# A nanobody against D,D-heptose 1,7-bisphosphate phosphatase

The starting design, a 113-residue nanobody, sat against a loop-rich patch of D,D-heptose 1,7-bisphosphate phosphatase, mainly through CDR2. Nothing here was measured; every structure and outcome was predicted.

Target: MADKISAVFLDRDGVVNKKIEMDYVKKWDEFEFLPDAISAIKLINDKNIPVYLITNQSGIGRGKMTQKALDIVHQKMGGALAKEGAHIDEIFVCPHAPEDNCDCRKPKPGLLLQAKEKYPEIDFKNSWFIGDSQIDVEAGKAVGCRTYLLKTSESLMKVVESLNL

Starting design: EVQLVESGGGVVQPGGSLRLSCVASRIFFIGFPMAWYRQTPGNQRDWLATIRGVIYIRYADSVKGRFTVSRDNAKNTVYLQMNSLRPEDTALYYCRDNENGYWGQGTLVTVSS

Structure prediction before any mutation:
Amino acid sequence: MADKISAVFLDRDGVVNKKIEMDYVKKWDEFEFLPDAISAIKLINDKNIPVYLITNQSGIGRGKMTQKALDIVHQKMGGALAKEGAHIDEIFVCPHAPEDNCDCRKPKPGLLLQAKEKYPEIDFKNSWFIGDSQIDVEAGKAVGCRTYLLKTSESLMKVVESLNL
Amino acid sequence: EVQLVESGGGVVQPGGSLRLSCVASRIFFIGFPMAWYRQTPGNQRDWLATIRGVIYIRYADSVKGRFTVSRDNAKNTVYLQMNSLRPEDTALYYCRDNENGYWGQGTLVTVSS
Repeated sequence: MADKISAVFLDRDGVVNKKIEMDYVKKWDEFEFLPDAISAIKLINDKNIPVYLITNQSGIGRGKMTQKALDIVHQKMGGALAKEGAHIDEIFVCPHAPEDNCDCRKPKPGLLLQAKEKYPEIDFKNSWFIGDSQIDVEAGKAVGCRTYLLKTSESLMKVVESLNL
Repeated sequence: EVQLVESGGGVVQPGGSLRLSCVASRIFFIGFPMAWYRQTPGNQRDWLATIRGVIYIRYADSVKGRFTVSRDNAKNTVYLQMNSLRPEDTALYYCRDNENGYWGQGTLVTVSS
């Protein structure tokens, strides 16, 4: 067939889970999946396309939470996904505050480049990056991904169904 | 911990074929990304192919159409079928468990007339 989709990249906050306005998800009690997020991920899994998260978590760099706390949130997120037969293949995290001037924080594409280094079969031109912010679009475009800016009113499931996966 | 053992390397004439095997010490899940790489002296290891499960298969452009990766989960084995071999395919060939980052020891392939 025409070009096979190589991977789907997702932002976490505002795509998989509800954003907390002016704050961070610091513990599992604060994590809430967006409607249809699990089923959207499962649909991608059923297509045998790897799913990667690309997420800025500056709460770590600002001292508002620890890496260990984030790991627990992600472990429990993975468990909840697994109960529904879904999974995320890997999570790439930038823990830095904006003032740290790191190379990995979106809109810089550093986390996407880390993903390609680990998974050399990733072909960005044939991959989607779905995010809810312009920084996601900018990061994806920097490596040549197809990008989708998810609106607050949109279902991730409907967006994934509309992509030619 | 996974131990990976490659085999099937050897000396072959240009245009020939070899089948490499990579045996894993543990049952690996169908979703595990297993990959083949090769290395010539003084160079980095080059990615050749990845298989995730049975049907997600991707190749580097340099080997597409000549090399085929497959797996036999009952034998905990990943294969690399190499056809139409060229002298520039001479290298040490490695398999890798990309999920956990483990490498095999390598098997040498020499293509010479």

Numbering is sequential along each chain and follows no antibody scheme. The binder's framework Trp47 rested on target Pro120 and Glu121, and its Thr50 hydrogen-bonded to that glutamate. Binder Arg52 formed salt bridges with target Asp89 and Glu121, while Ile55, Tyr56 and Arg58 completed the CDR2 face.

## The CDR2 face

The first mutant, with arginine in place of Tyr56, was predicted to be a far weaker binder than the starting design. The tyrosine had lain against target Pro50 and Glu121 and hydrogen-bonded to the Ser6 backbone. No reliable pose emerged with arginine, perhaps because a flexible chain could not replace the flat ring.

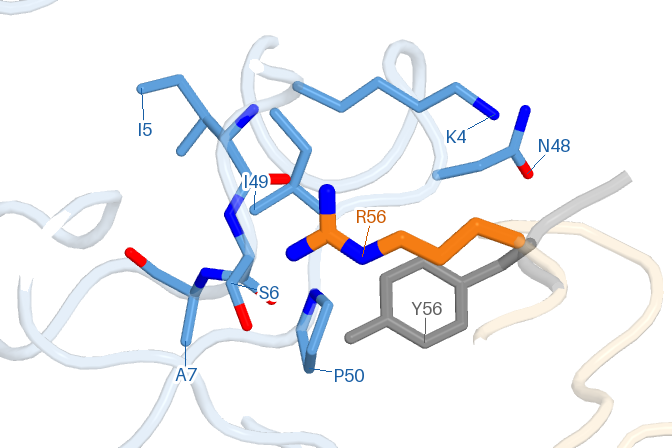
Arginine (orange) in place of Tyr56 (gray), overlaid on the earlier pose, with target residues including Ser6, Asn48 and Pro50 in blue. Throughout, dashed lines are the polar contacts of just the one model drawn; some don't hold up in repeat predictions, and the text doesn't count them.

With lysine in place of Tyr56, the modelled grip was also far worse. The mutant could not be placed with confidence, again suggesting that a positive charge near target Glu121 was a poor exchange for the ring and its hydroxyl.

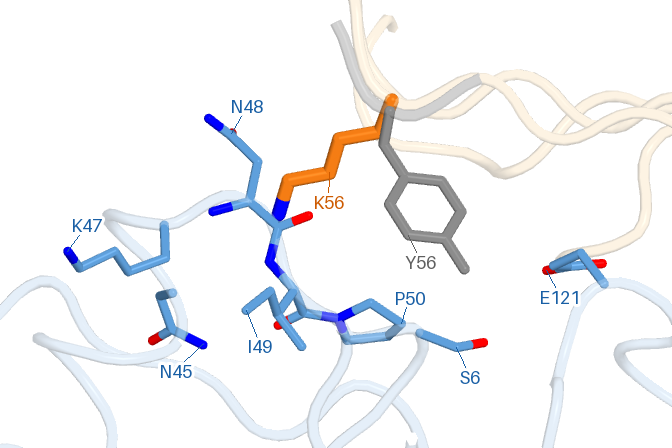
Lysine in place of Tyr56, overlaid near target Ser6, Pro50 and Glu121.

With glycine in place of Ile55, computed affinity improved, and this mutant became the parent sequence. Isoleucine had leaned on target Asn48, whereas glycine made no lasting contact. The nanobody shifted, bringing its Pro33 onto target Lys118. Binder Arg52 traded target Pro50, Tyr52 and Glu121 for hydrogen bonds to Tyr119 and the Asp89 backbone. Glycine's backbone freedom may have let the loop resettle.

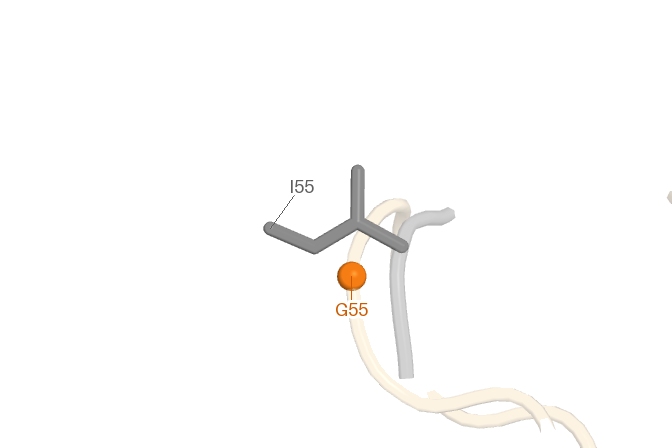
Glycine in place of Ile55, with the old binder overlaid on the new pose.

Modelling suggested that serine in place of Val54 severely hindered recognition, leaving no dependable pose. The valine had made no persistent target contact, so the contacts did not explain this loss.

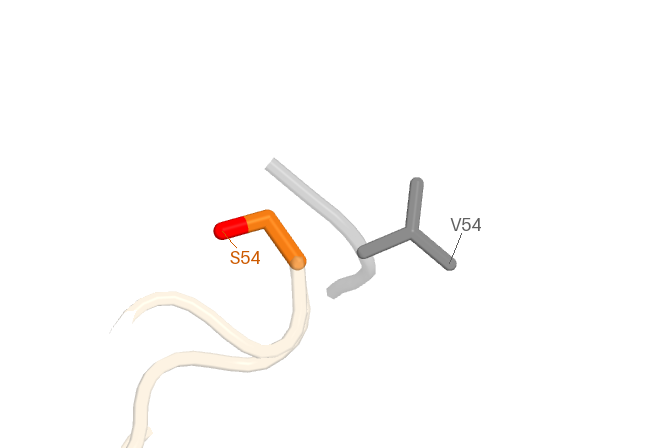
Serine in place of Val54, with no target residue close enough to draw.

## Charged side chains of CDR2 and CDR3

The predicted affinity with asparagine in place of Arg96 trailed far behind the parent's. This CDR3 arginine had formed a salt bridge with target Glu117, which a short, neutral amide could not reproduce. The mutant's placement was uncertain.

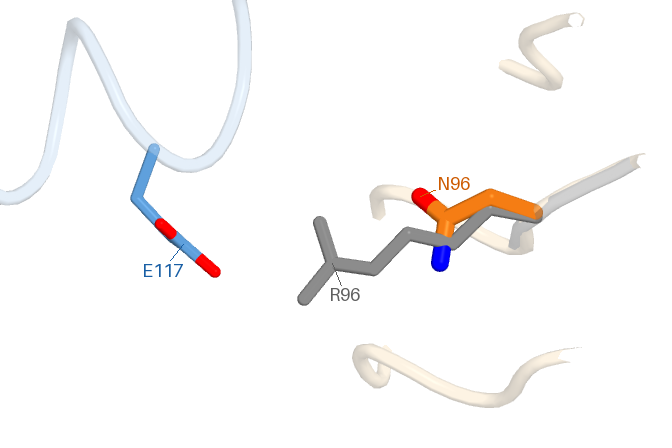
Asparagine in place of Arg96, overlaid near target Glu117.

The mutant with leucine in place of Arg58 was computed to be much the weaker binder and found no convincing pose. Arginine had lain along target Glu121 and hydrogen-bonded to the Asn48 backbone. Leucine offered hydrocarbon surface but no side-chain donor, which probably mattered.

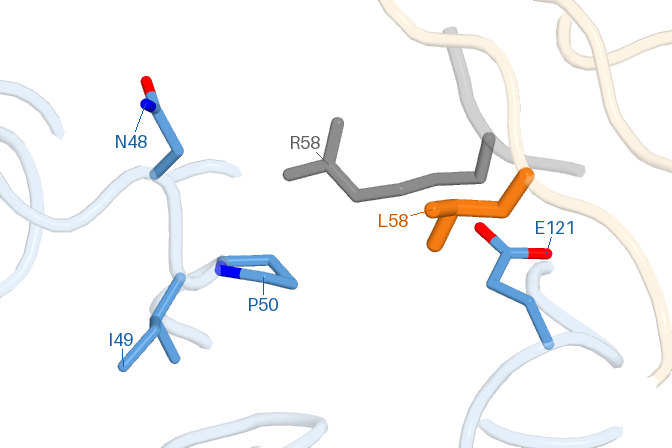
Leucine in place of Arg58, near target Asn48, Pro50 and Glu121.

With tyrosine in place of Arg52, the nanobody was expected to grip far worse, and its pose was unresolved. Arginine had engaged both the carboxylate and the backbone of target Asp89, as well as Tyr119. A neutral ring seemed ill suited to that acidic spot.

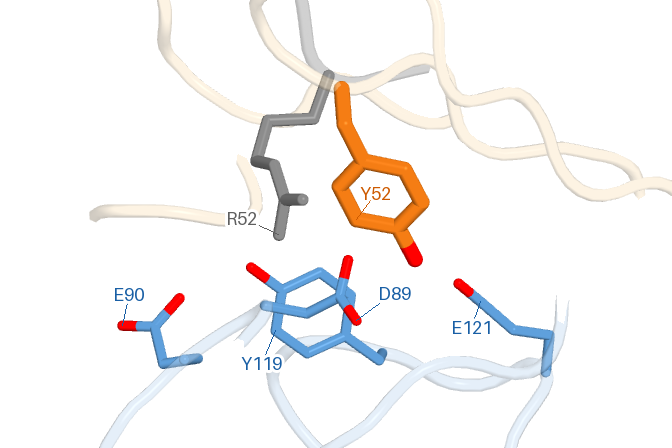
Tyrosine in place of Arg52, overlaid near target Asp89, Tyr119 and Glu121.

In silico, affinity declined sharply with tyrosine in place of Arg96. The salt bridge to target Glu117 disappeared, and tyrosine found no steady partner. The binder moved, its Pro33 leaving target Lys118 and Tyr119 and its Tyr37 leaving target Pro120. New CDR2 contacts apparently did not compensate.

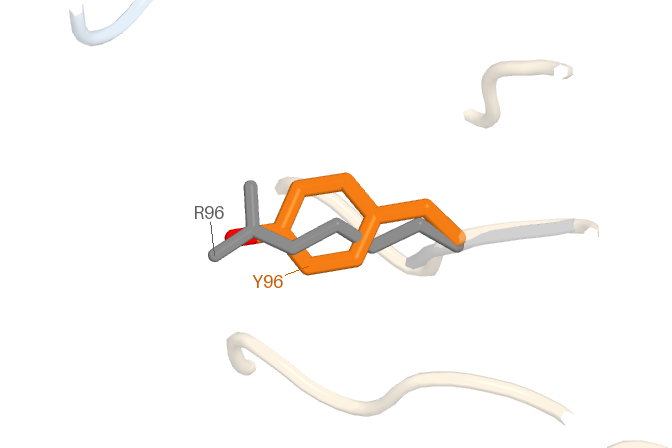
Tyrosine in place of Arg96, with the old binder overlaid on the new pose.

The model indicated that leucine in place of Glu99 hindered recognition. Glutamate had sat near the like charge of target Glu90 but also formed a salt bridge with Lys118. In a shifted pose, leucine only grazed target Asp89, Lys118 and Tyr119. Removing the repulsion was seemingly not worth losing the polar contact.

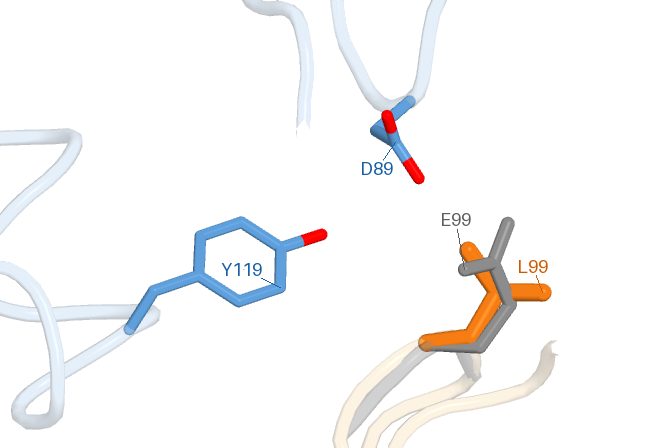
Leucine in place of Glu99, near target Asp89 and Tyr119.

Predicted affinity with asparagine in place of Arg52 fell short of the parent's. Asparagine still hydrogen-bonded to target Asp89, but the salt bridge was gone, and a shift took binder Trp47 off target Pro120. The surviving hydrogen bond may explain why this substitution cost less than tyrosine had.

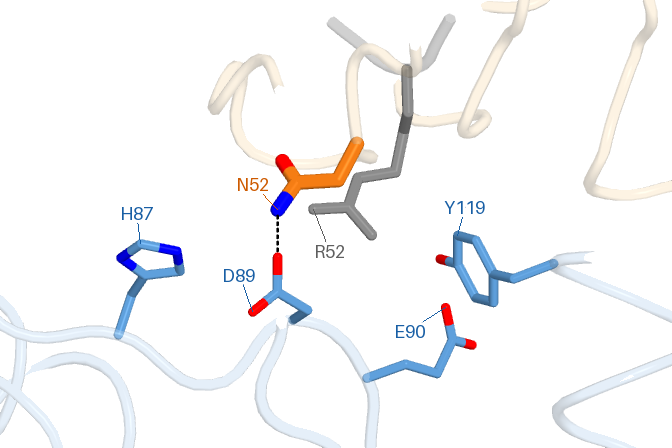
Asparagine in place of Arg52, near target His87, Asp89 and Tyr119.

Glutamate in place of Arg96 gave a far weaker predicted binder with no trustworthy pose. It put a negative charge where arginine had paired with target Glu117. Neutral and acidic replacements had thus both fared badly, pointing to a need for the positive charge.

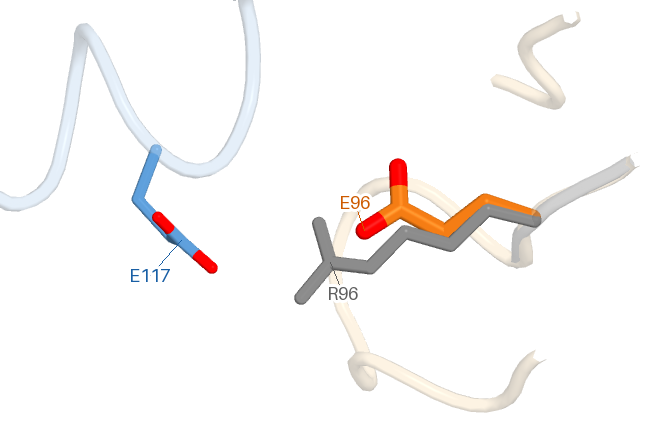
Glutamate in place of Arg96, overlaid near target Glu117.

## Around target Tyr119 and Asn48

With valine in place of Tyr56 and glutamine in place of Glu99, the modelled grip was far worse and the pose indeterminate. Tyrosine had covered target Pro50, Tyr119 and Glu121, hydrogen-bonding to Tyr52 and Glu121, while glutamate had paired with target Lys118. Ring and charge went together, so the loss could not be apportioned.

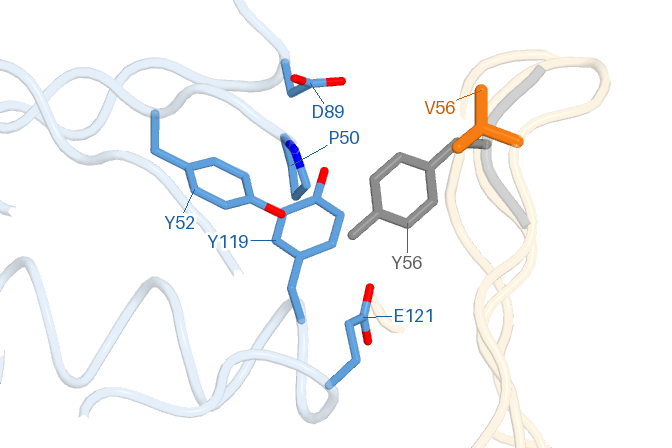
Valine in place of Tyr56, overlaid near target Pro50, Tyr52, Tyr119 and Glu121.

Computed affinity with isoleucine in place of Pro33 was on par with the parent's, and the substitution was not kept. The CDR1 proline had touched target Lys118 and Tyr119; isoleucine retained only Tyr119, while binder Arg52 regained its salt bridge to target Glu121. Either nonpolar side chain seemed acceptable.

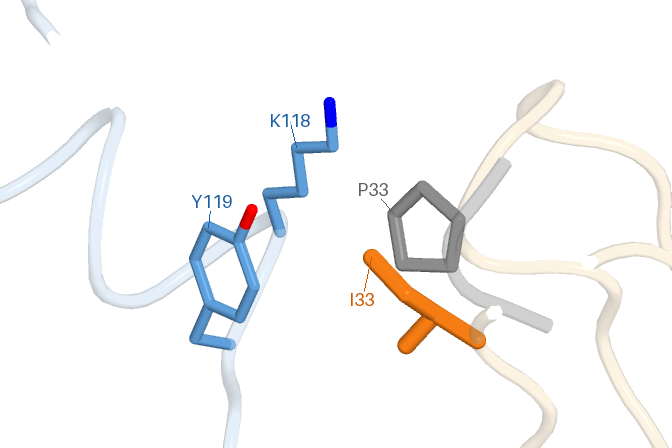
Isoleucine in place of Pro33, beside target Lys118 and Tyr119.

Modelling suggested that arginine in place of Phe32, together with threonine in place of Gly53, enhanced recognition, and this mutant became the parent sequence. Neither original residue had made a steady contact, nor did the new arginine, but threonine hydrogen-bonded to target Asn48. The pose shifted, restoring the links from binder Arg52 to target Glu121 and from binder Tyr56 to the target's Ser6 backbone, while binder Pro33 disengaged. Neither substitution was tried alone, so neither could take the credit.

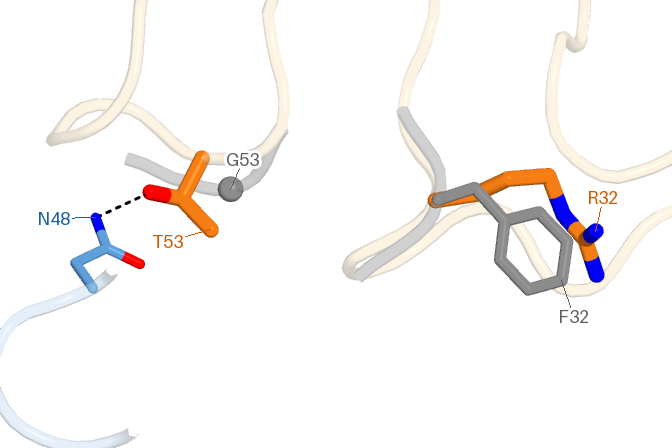
Threonine in place of Gly53 and arginine in place of Phe32, with target Asn48.

Predicted affinity with tyrosine in place of Arg52 and tryptophan in place of Arg58 lagged far behind the new parent's, and no credible pose emerged. Arg52 had bridged target Asp89 and Glu121. Arg58 had hydrogen-bonded to the target's Ile5 backbone, despite the like charge of nearby Lys4. The aromatic pair presumably could not sustain that polar network.

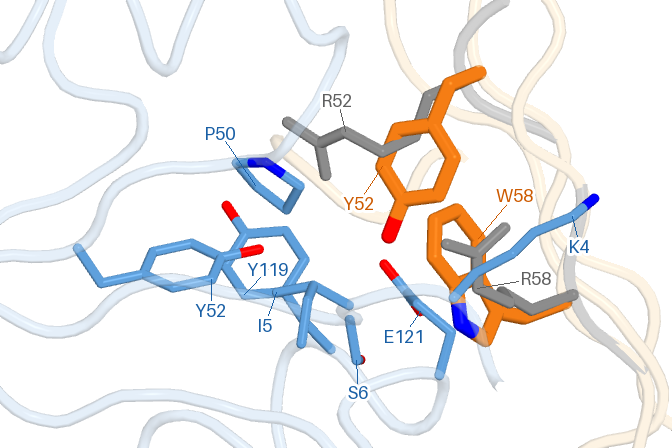
Tyrosine in place of Arg52 and tryptophan in place of Arg58, overlaid near target Lys4, Ile5, Pro50 and Glu121.

## Along the target's exposed backbone

The mutant with isoleucine in place of Thr53 and alanine in place of Asn98 was predicted to bind far more weakly. Isoleucine still touched target Asn48 but lacked threonine's hydrogen bond. Asn98 had bonded to the backbone of target Lys118 and rested on Tyr119, whereas alanine merely brushed them. Either missing hydrogen bond could have mattered, and a new salt bridge from binder Arg58 to target Asp123 did not rescue the mutant.

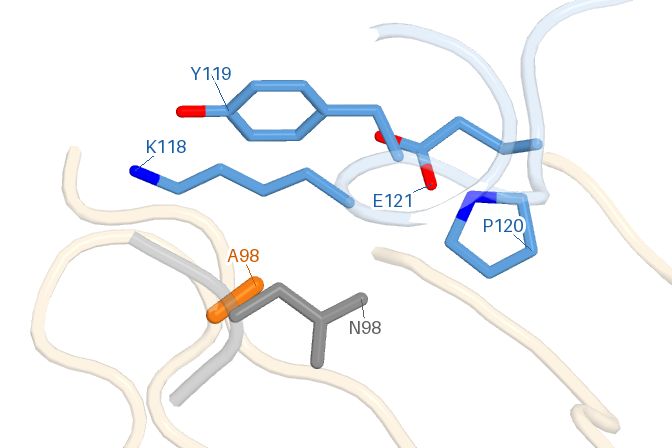
Alanine in place of Asn98, near target Lys118, Tyr119 and Pro120.

With glutamine in place of Tyr56 and tyrosine in place of Arg58, the expected grip was far worse. The original pair had hydrogen-bonded to the target backbone at Ser6 and Ile5. Glutamine bonded to the target's Asn48 backbone instead, and the new tyrosine simply lay against target Glu121. Releasing the target's N-terminal segment was a plausible cause.

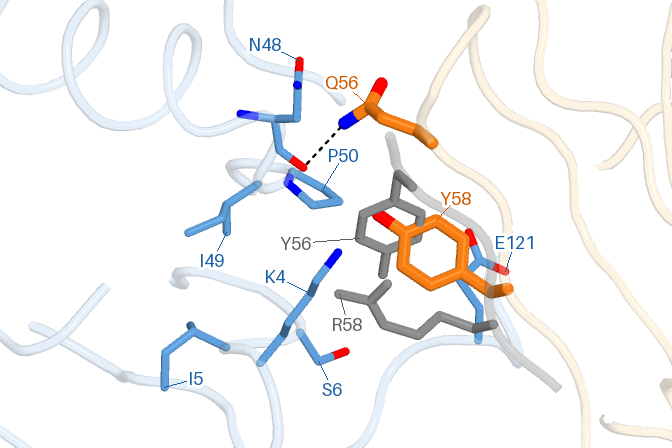
Glutamine in place of Tyr56 and tyrosine in place of Arg58, near target Ile5, Ser6, Asn48 and Glu121.

In silico, lysine in place of Glu99 improved affinity over the parent sequence, and it was kept. The residue's own backbone still hydrogen-bonded to target Lys118, and lysine added a bond to the backbone of target Asp89. A long, positive donor probably suited the neighbourhood of target Asp89 and Glu90, offering what leucine had lacked in an earlier parent.

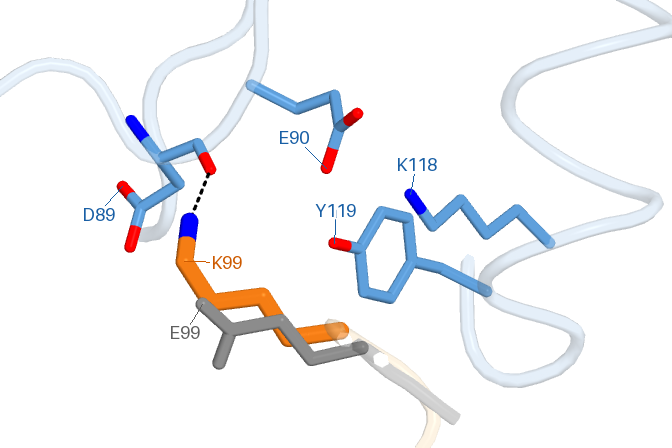
Lysine in place of Glu99, near target Asp89, Glu90, Lys118 and Tyr119.

## The whole interface

That mutant was the best overall, predicted to bind far better than the starting design. It carried the new residues Arg32, Thr53, Gly55 and Lys99.

Final design: EVQLVESGGGVVQPGGSLRLSCVASRIFFIGRPMAWYRQTPGNQRDWLATIRTVGYIRYADSVKGRFTVSRDNAKNTVYLQMNSLRPEDTALYYCRDNKNGYWGQGTLVTVSS

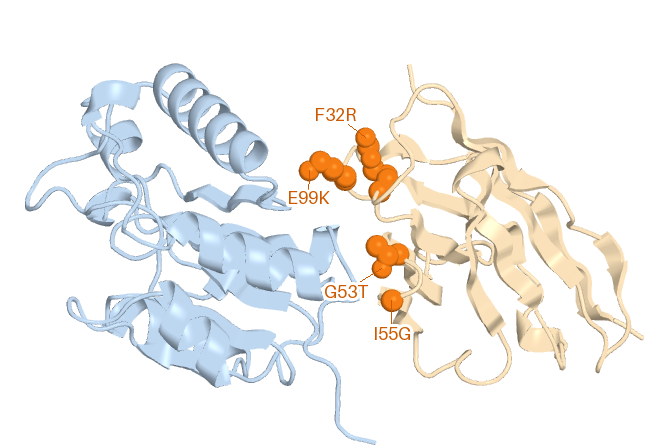
The final complex, with the target pale blue, the binder pale orange and the side chains that differ from the start as orange spheres.

The predictions favored a binder gathered around target Glu121 and Asp89. On the nanobody, that meant Trp47 against target Pro120, Thr50 hydrogen-bonding to target Glu121, and Arg52 spanning both acids. The binder's Tyr56 supplied a ring for target Pro50, and its Tyr56, Arg58, Asn98 and Lys99 all offered polar groups to the target's backbone. Glycine was preferred to isoleucine at binder position 55, while Arg32 and Thr53 were supported only as a pair.

The predictions also favored keeping binder Val54 and Arg96, although neither featured among the final contacts. They disfavored exchanging the Tyr56 ring for a positive chain, removing the charge at 52 or 96, and putting leucine at 58 or 99, where this target appeared to want long side chains able to form hydrogen bonds.